The site on dihydroneopterin aldolase from Neomegalonema posed a problem of mixed chemistry. Helices and neighboring loops placed leucine, valine and proline close to charged side chains, so a nanobody had to cover nonpolar surface while accommodating the polar groups around it. Every structure and every change in binding described here was computed by modelling, and none was measured.

Target sequence: MTEVQNEYTRILIRDLQISASIGVYHHEKLAFQPILVNIELTLGPDLQARPAVFVPAKMRKQDREYADVVCYASVCEQVERLARDRHTELVETLVEAIAELCLSDGRVEAVRVRVEKTAAVPRARAVGAEILRRRKRV

Starting nanobody: EVQLVESGGGQVETGGSLRLSCQASGSTDSILSMAWFRQRPGKEREFVATITILIGLTTYGSSVKGRFTISRDNAKSTVYLQMNSLKPEDTAVYYCYAILRDDDSWGQGTQVTVSS

Co-folded model of the target and the binder:
């Protein structure tokens, strides 16, 4: 390692509260429960050379190019759908799915994802998992 | 490792239509999204369209939105770009691009020429 530390842009989603279908127990398969999602997207350089997935639903013609804009509202919407539209047994599985969804946008160099169940263990404020996933670069 | 092969390029008149195909082979289950880029004469490569593999979410560059449609056939590991209402400024080499879990892959490109 002798590379100059690269400047980066990070997009943050803090404490996204979702009513999610998650858990291995029978009662968890019958009802939604609260989860808390935290996402940090690290954007790579040269955004215009990468496919863009999370873009604003509407952009005025004078606005910046889609390649220059990572829409956190779009990220939140897609994450909510992922957590609600199918049942996930393990929290680790949902964390991985969210990370892969984020990495499907070519502008995302790295993603940190944390998912916590906030009502699953009465004596704990929250229990969950977190991962950091990076694109492999030469 | 994923190889991408584009086809369907050619010459067409202004206002015409053309359909590009990109077939993926190799470790195709690692693909997260597929996209089309193009390089117009004298210009940098620019984003055209993307489709995510698992959920089918599509996104388009502003210059092609409403005229181009990206789609997929997962059984054939193939992604398509339907190009309608073509204009001379759409003349370019069109490249297929795939995002994998930890890498990416480019196709060789296919020439599209739109005559006046």
């Amino acid at each position: 390692m002798t590379e100059v530390q690269n400047e980066y842009t990070r997009i943050l989603i803090r404490d996204l509260q979702i009513s999610a279908s998650i858990g291995v127990y029978h009662h968890e398969k019958l009802a939604f429960q609260p989860i808390l999602v935290n996402i940090e997207l690290t954007l790579g350089p040269d955004l215009q050379a990468r496919p863009a997935v999370f873009v604003p639903a509407k952009m005025r013609k004078q606005d910046r190019e889609y390649a220059d804009v990572v829409c956190y509202a779009s990220v939140c919407e897609q994450v909510e759908r992922l957590a609600r539209d199918r049942h996930t047994e393990l929290v680790e599985t949902l964390v991985e799915a969210i990370a892969e969804l984020c990495l499907s946008d070519g502008r995302v160099e790295a993603v940190r994802v944390r998912v916590e169940k906030t009502a699953a263990v009465p004596r704990a404020r929250a229990v969950g998992a977190e991962i950091l996933r990076r694109r492999k670069r030469v | 490792e994923v190889q991408l092969v584009e086809s369907g390029g050619g010459q067409v008149e202004t206002g015409g239509s053309l359909r590009l195909s990109c077939q993926a082979s190799g470790s195709t289950d690692s693909i997260l999204s597929m996209a089309w880029f193009r390089q117009r004469p004298g210009k940098e490569r620019e984003f055209v369209a993307t489709i995510t593999i698992l959920i089918g979410l599509t996104t388009y560059g502003s210059s092609v939105k409403g005229r181009f449609t990206i789609s997929r056939d997962n059984a054939k590991s193939t992604v398509y770009l339907q190009m309608n209402s073509l204009k001379p400024e759409d003349t370019a080499v069109y490249y297929c691009y795939a995002i994998l879990r930890d890498d990416d892959s480019w196709g060789q490109g296919t020439q599209v020429t739109v005559s006046s």

Residues are numbered sequentially along each chain, without an antibody numbering scheme. Substitutions always refer to the binder. Each mutant was made from, and compared with, the best design so far, called the reference.

## Mutant 1: L32F

L32F was predicted to weaken binding greatly. In the starting design, this CDR1 leucine rested against target E100, L103 and S104, along a helix. The mutant could not be placed with confidence, so its contacts were unknown, but a rigid aromatic ring may have been too bulky for that surface.

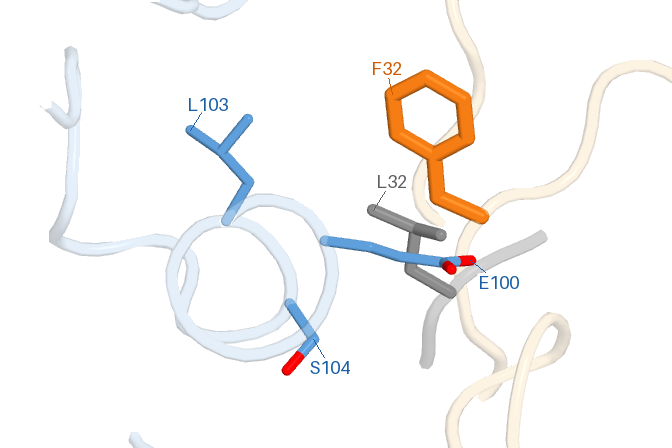
L32F beside target E100, L103 and S104, with the old side chain in gray, the new one in orange and target residues in blue. Dashes in these pictures mark polar contacts in a single prediction; the text follows the consensus of the predictions, so the two can differ.

## Mutant 2: L100F+D104S

With L100F+D104S, predicted binding was sharply reduced. In CDR3, binder L100 had only grazed target R135, while binder D104 formed a salt bridge with target R50. No reliable pose emerged. Losing the charge pair was a plausible cause, although the larger ring at position 100 could also have contributed.

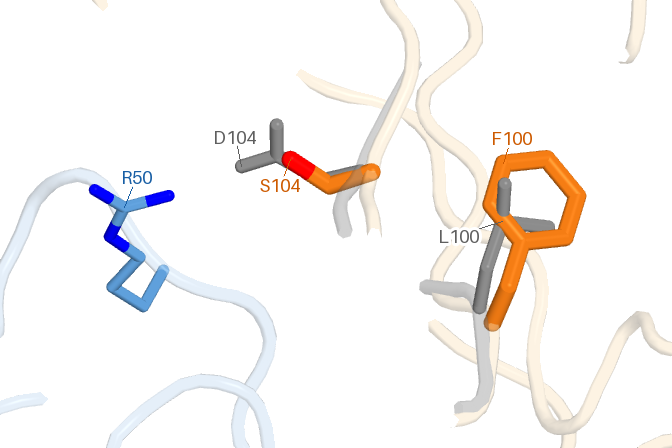
L100F+D104S laid onto the reference pose, with target R50.

## Mutant 3: R101V

R101V gave a large predicted loss. The CDR3 arginine had formed a salt bridge with target E100, which a short, uncharged valine could not reproduce. The mutant's placement was uncertain, leaving open whether charge, reach or loop shape mattered most.

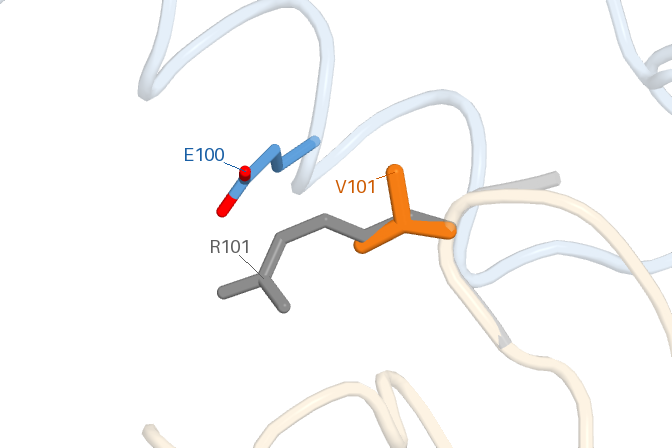
R101V superimposed on the reference pose, with target E100.

## Mutant 4: A35G

Predicted affinity decreased with A35G. Binder A35 in CDR1 lay against target P51, a loop proline also surrounded by binder F37, F47, T50, Y97 and I99. The model settled on no dependable pose, but removing the methyl group probably left a gap in this cradle or made the backbone more flexible.

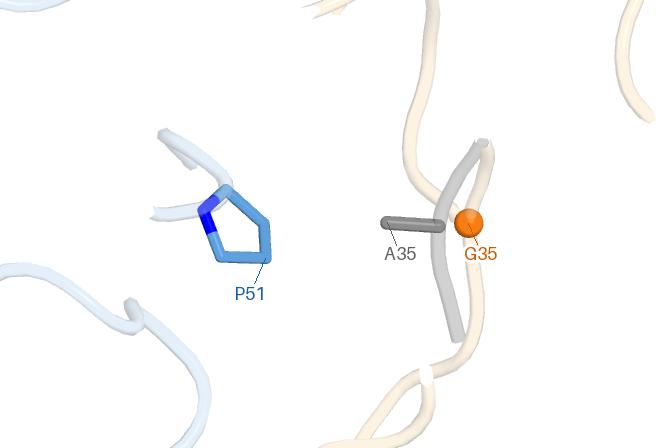
A35G overlaid on the reference pose, with target P51.

## Mutant 5: D104Y

The D104Y mutant was predicted to bind far more weakly. Tyrosine replaced the carboxylate that paired with target R50 with a large, neutral ring. Although its docking was unresolved, this single substitution supported the idea that the acidic side chain mattered here.

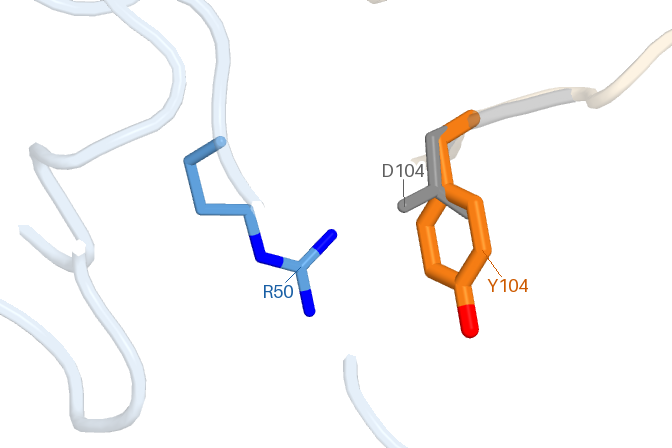
D104Y placed on the reference pose, with target R50.

## Mutant 6: Y97R+D104R

Y97R+D104R produced a steep predicted loss. Binder Y97 in CDR3 had hydrogen-bonded to target R50 and leaned on target P51, and binder D104 had paired with the same arginine. Both substitutions introduced positive charge near it, which suggested repulsion. There was no trustworthy pose, and their effects could not be separated.

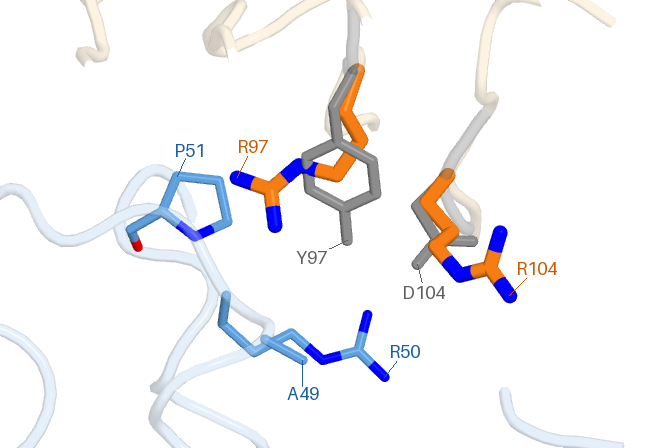
Y97R+D104R laid onto the reference pose, with target A49, R50 and P51.

## Mutant 7: L57S

L57S was predicted to strengthen binding. The CDR2 leucine had packed against target V53 and Q78, whereas serine hydrogen-bonded to Q78. Nearby, binder L54 gained contact with target A97, and the backbone of binder I55 formed a hydrogen bond to target R81. A small polar side chain apparently suited the glutamine and may have let the loop settle against the helices. This mutant became the reference.

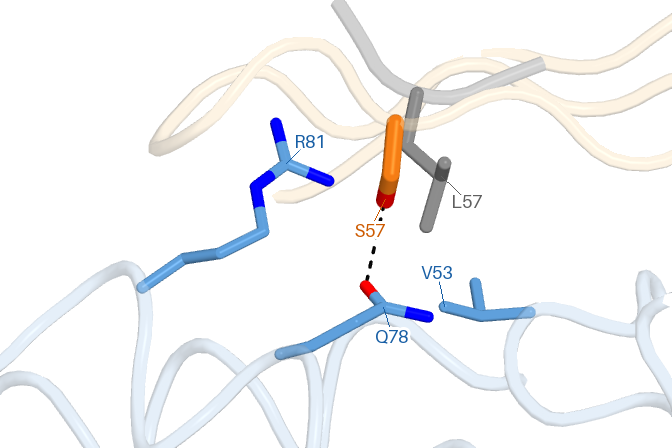
L57S with target V53, Q78 and R81.

## Mutant 8: L32Y

Predicted binding was greatly reduced by L32Y. The leucine had still been seated on target E100, L103 and S104, and the tyrosine mutant had no well-defined placement. Its resemblance to L32F suggested that an aromatic ring fitted poorly, with or without a hydroxyl.

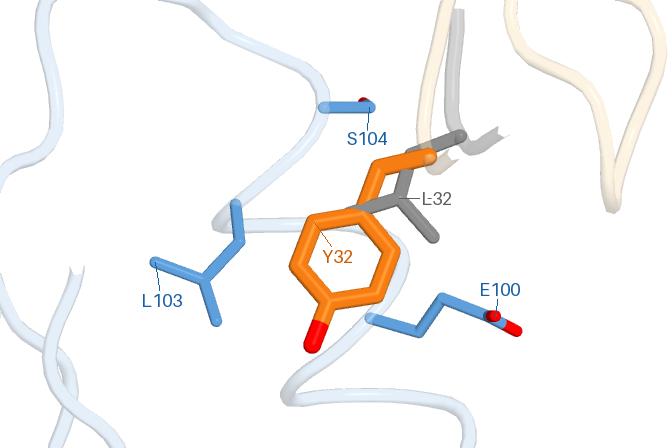
L32Y beside target E100, L103 and S104.

## Mutant 9: D102H

D102H caused a large drop in predicted affinity. The CDR3 aspartate had lightly touched target K136, and histidine only brushed target R134 and K136. The hydrogen bond from the binder I55 backbone to target R81 also disappeared. These modest changes did not fully explain the loss, although removing a negative charge beside basic residues may have contributed.

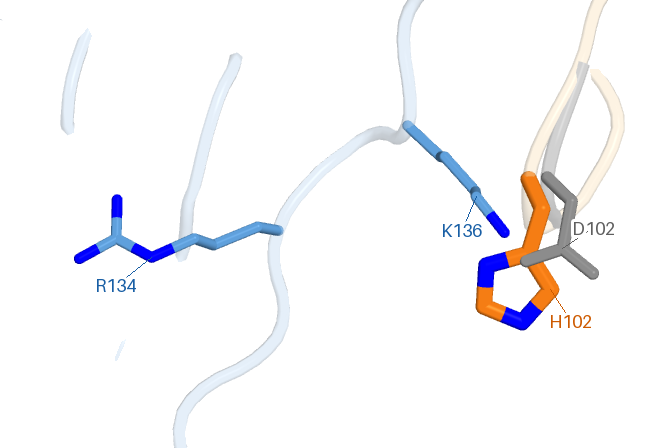
D102H near target R134 and K136.

## Mutant 10: I55D

I55D was predicted to weaken binding severely. This CDR2 isoleucine had packed on target Q78, L82 and L101, while its backbone hydrogen-bonded to target R81. The mutant's position was uncertain. Burying a carboxylate against leucines would be costly, and the nearby arginine apparently did not compensate.

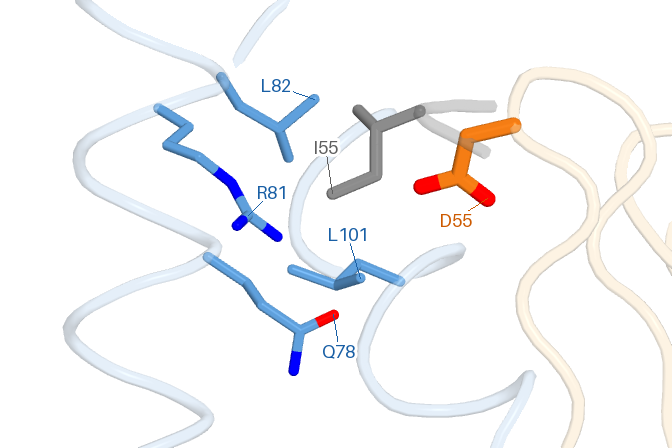
I55D among target Q78, R81, L82 and L101.

## Mutant 11: L54I+Y97F

L54I+Y97F brought a predicted gain. In CDR2, isoleucine kept the leucine's contacts with target L82 and A97 and also reached target L101. At binder position 97, phenylalanine lay on target P51 just as tyrosine had in the reference. Binder T59 shifted its packing from target A52 to V53 and lost its hydrogen bond to the V53 backbone.

Fuller coverage of the nonpolar helical patch was a plausible explanation, but neither substitution was tested alone. Both were carried forward with L57S.

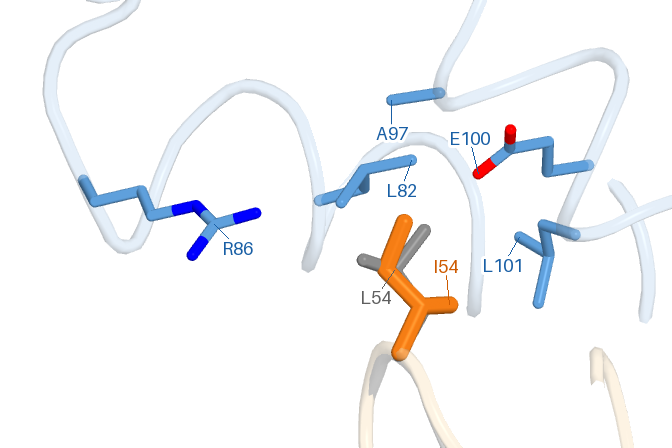
L54I with target L82, R86, A97, E100 and L101.

## Mutant 12: T59W+L100I

Predicted affinity fell sharply with T59W+L100I. Binder T59 in CDR2 had hydrogen-bonded to the backbone of target A52 and packed on target V53 and V55, while binder L100 made only glancing contact with target R135. Tryptophan would remove the hydroxyl and could crowd the target loop. With two substitutions and no convincing pose, the cause remained unassigned.

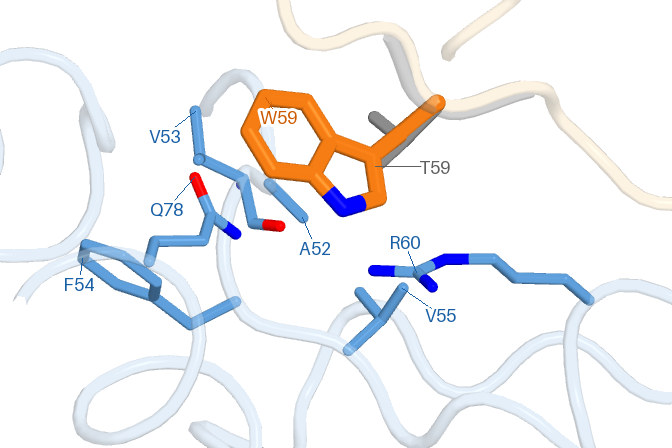
T59W overlaid on the reference pose, with target A52, V53, F54, V55, R60 and Q78.

## Mutant 13: L32Y

L32Y, now made in the updated reference, again gave a large predicted loss. The leucine's contacts with target E100, L103 and S104 again gave way to an unresolved pose. The apparent poor fit of the ring thus persisted after L54I+Y97F.

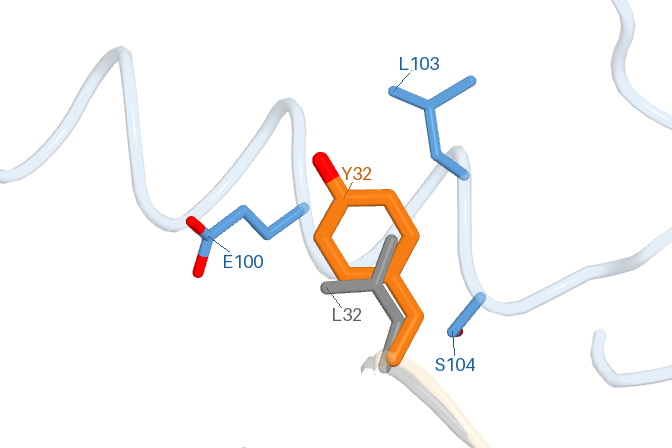
L32Y superimposed on the reference pose, with target E100, L103 and S104.

## Mutant 14: I53R

The I53R mutant was predicted to bind more weakly. Neither side chain at this CDR2 position touched the target consistently. Elsewhere, binder I54 gained contact with target E100, and binder R101 came close to the like-charged target R133. The effect was presumably indirect, and the contacts offered no clear explanation.

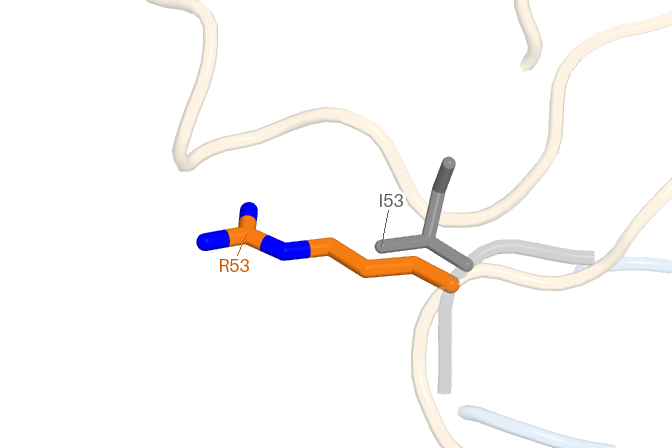
I53R, with no target residue close enough to be drawn.

## Mutant 15: D104Q

With D104Q, predicted binding was greatly reduced. In this reference the aspartate formed salt bridges with target R50 and R137. Glutamine could still hydrogen-bond but carried no charge, and the mutant could not be docked reliably. Together with the serine, tyrosine and arginine variants, this suggested that the position needed its negative charge.

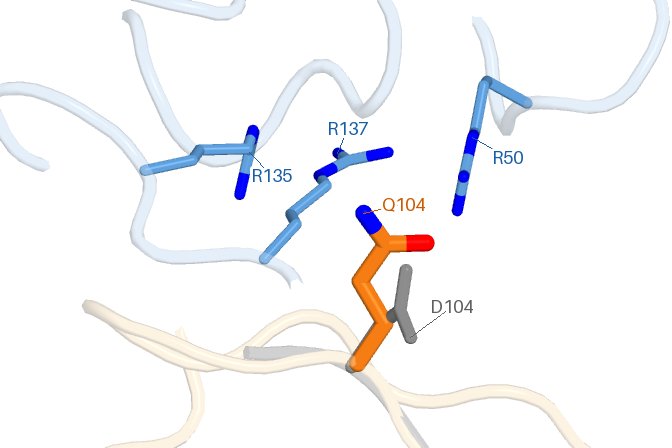
D104Q laid onto the reference pose, with target R50, R135 and R137.

## Mutant 16: L100E+R101Q

L100E+R101Q was predicted to weaken binding markedly. Binder L100 had skimmed target R135, and binder R101 had paired with target E100. The mutant lacked a credible pose, and any attraction between the new glutamate and R135 was apparently insufficient. Removing the arginine echoed R101V, although the glutamate may have shared responsibility.

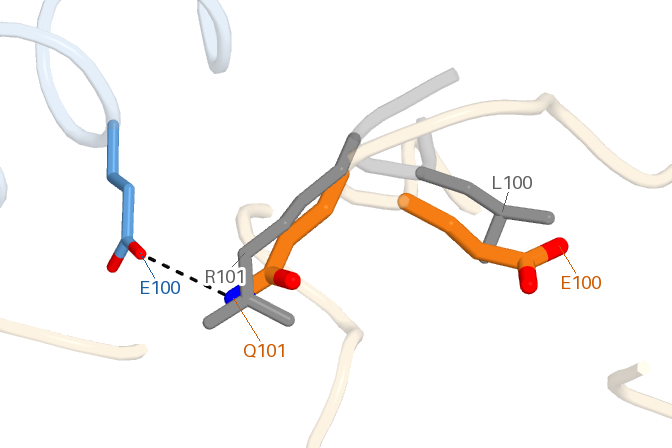
L100E+R101Q with target E100.

## Mutant 17: I99L

Predicted affinity increased with I99L. The CDR3 isoleucine had touched target P51 and G106, and leucine kept these contacts while extending to target S104 and R135. Binder F47 gained packing on target A52, binder T50 hydrogen-bonded to the A52 backbone, and binder I54 reached target E100. Moving the side-chain branch outward seemed to improve the fit.

The salt bridge between binder R101 and target E100 was lost, so that pairing alone probably did not explain the earlier sensitivity at position 101. I99L joined the reference.

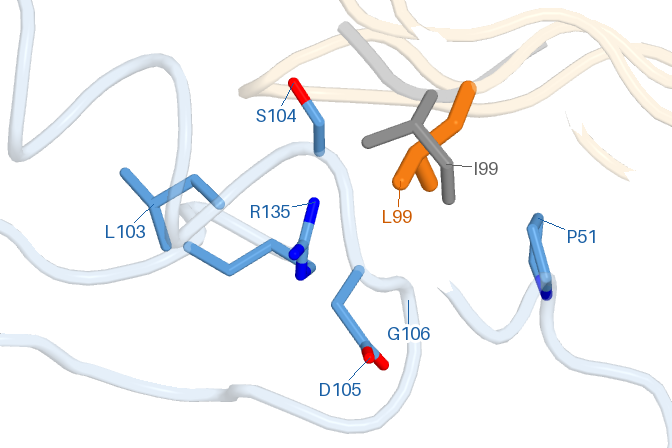
I99L with target P51, L103, S104, D105, G106 and R135.

## Mutant 18: S33R

S33R resulted in a large predicted loss. The CDR1 serine had sat against target S104 and hydrogen-bonded to its backbone. No firm pose was found for the mutant, but a long, charged side chain probably could not fit where the small hydroxyl had.

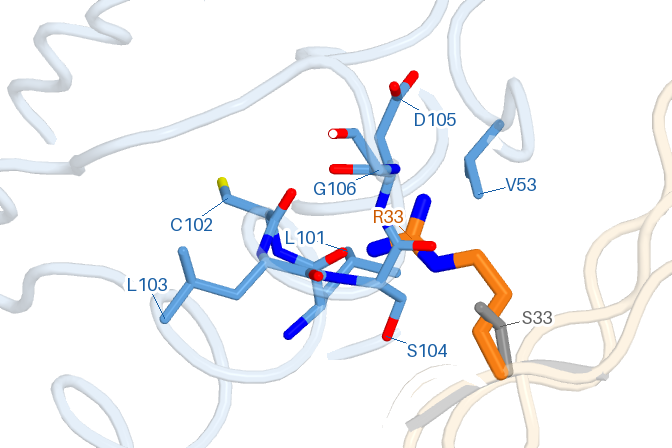
S33R placed on the reference pose, with target V53, L101, C102, L103, S104, D105 and G106.

## The resulting design

The best design carried L54I+L57S+Y97F+I99L. It had a confidently modelled interface and was predicted to bind far more tightly than the starting nanobody.

Final sequence: EVQLVESGGGQVETGGSLRLSCQASGSTDSILSMAWFRQRPGKEREFVATITIIIGSTTYGSSVKGRFTISRDNAKSTVYLQMNSLKPEDTAVYYCFALLRDDDSWGQGTQVTVSS

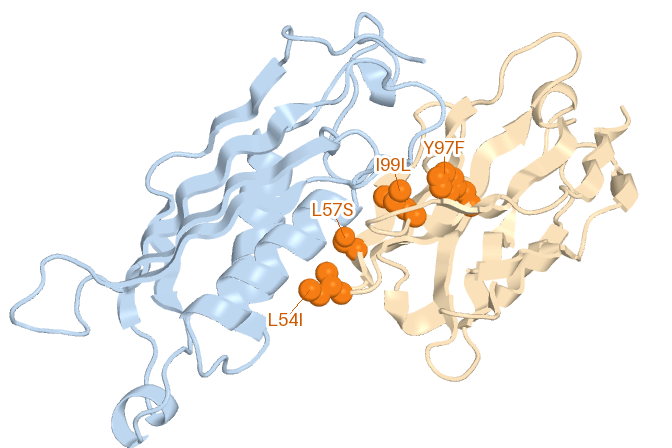
The whole final complex, with the target in pale blue, the binder in pale orange and the substituted side chains as orange spheres.

## What the target wanted

The predictions favored close nonpolar packing in two regions. Target P51 was enclosed by binder A35, F37, F47, T50, F97 and L99, where the alanine methyl was worth keeping and leucine outperformed isoleucine at 99. On the helices, binder I54 and I55 covered target L82 and L101, while binder L32 lay on target E100, L103 and S104. Aliphatic side chains suited these positions, and aromatic rings at 32 or aspartate at 55 were disfavored.

Small hydroxyl side chains were favored beside polar groups, with binder S57 facing target Q78, binder S33 the target S104 backbone, and binder T59 the target A52 and V53 backbone. Arginine at 33 fared poorly, as did tryptophan at 59, though only in a double mutant.

The predictions also favored retaining binder I53, R101, D102 and D104, for less certain reasons. In the final model, binder R101 packed on target R133 and hydrogen-bonded to the target R134 backbone despite nearby positive charges, binder D102 lay against target K136, and the binder D104 salt bridges were no longer evident. Even so, every mutant that removed one of these CDR3 charges was predicted to bind much more weakly.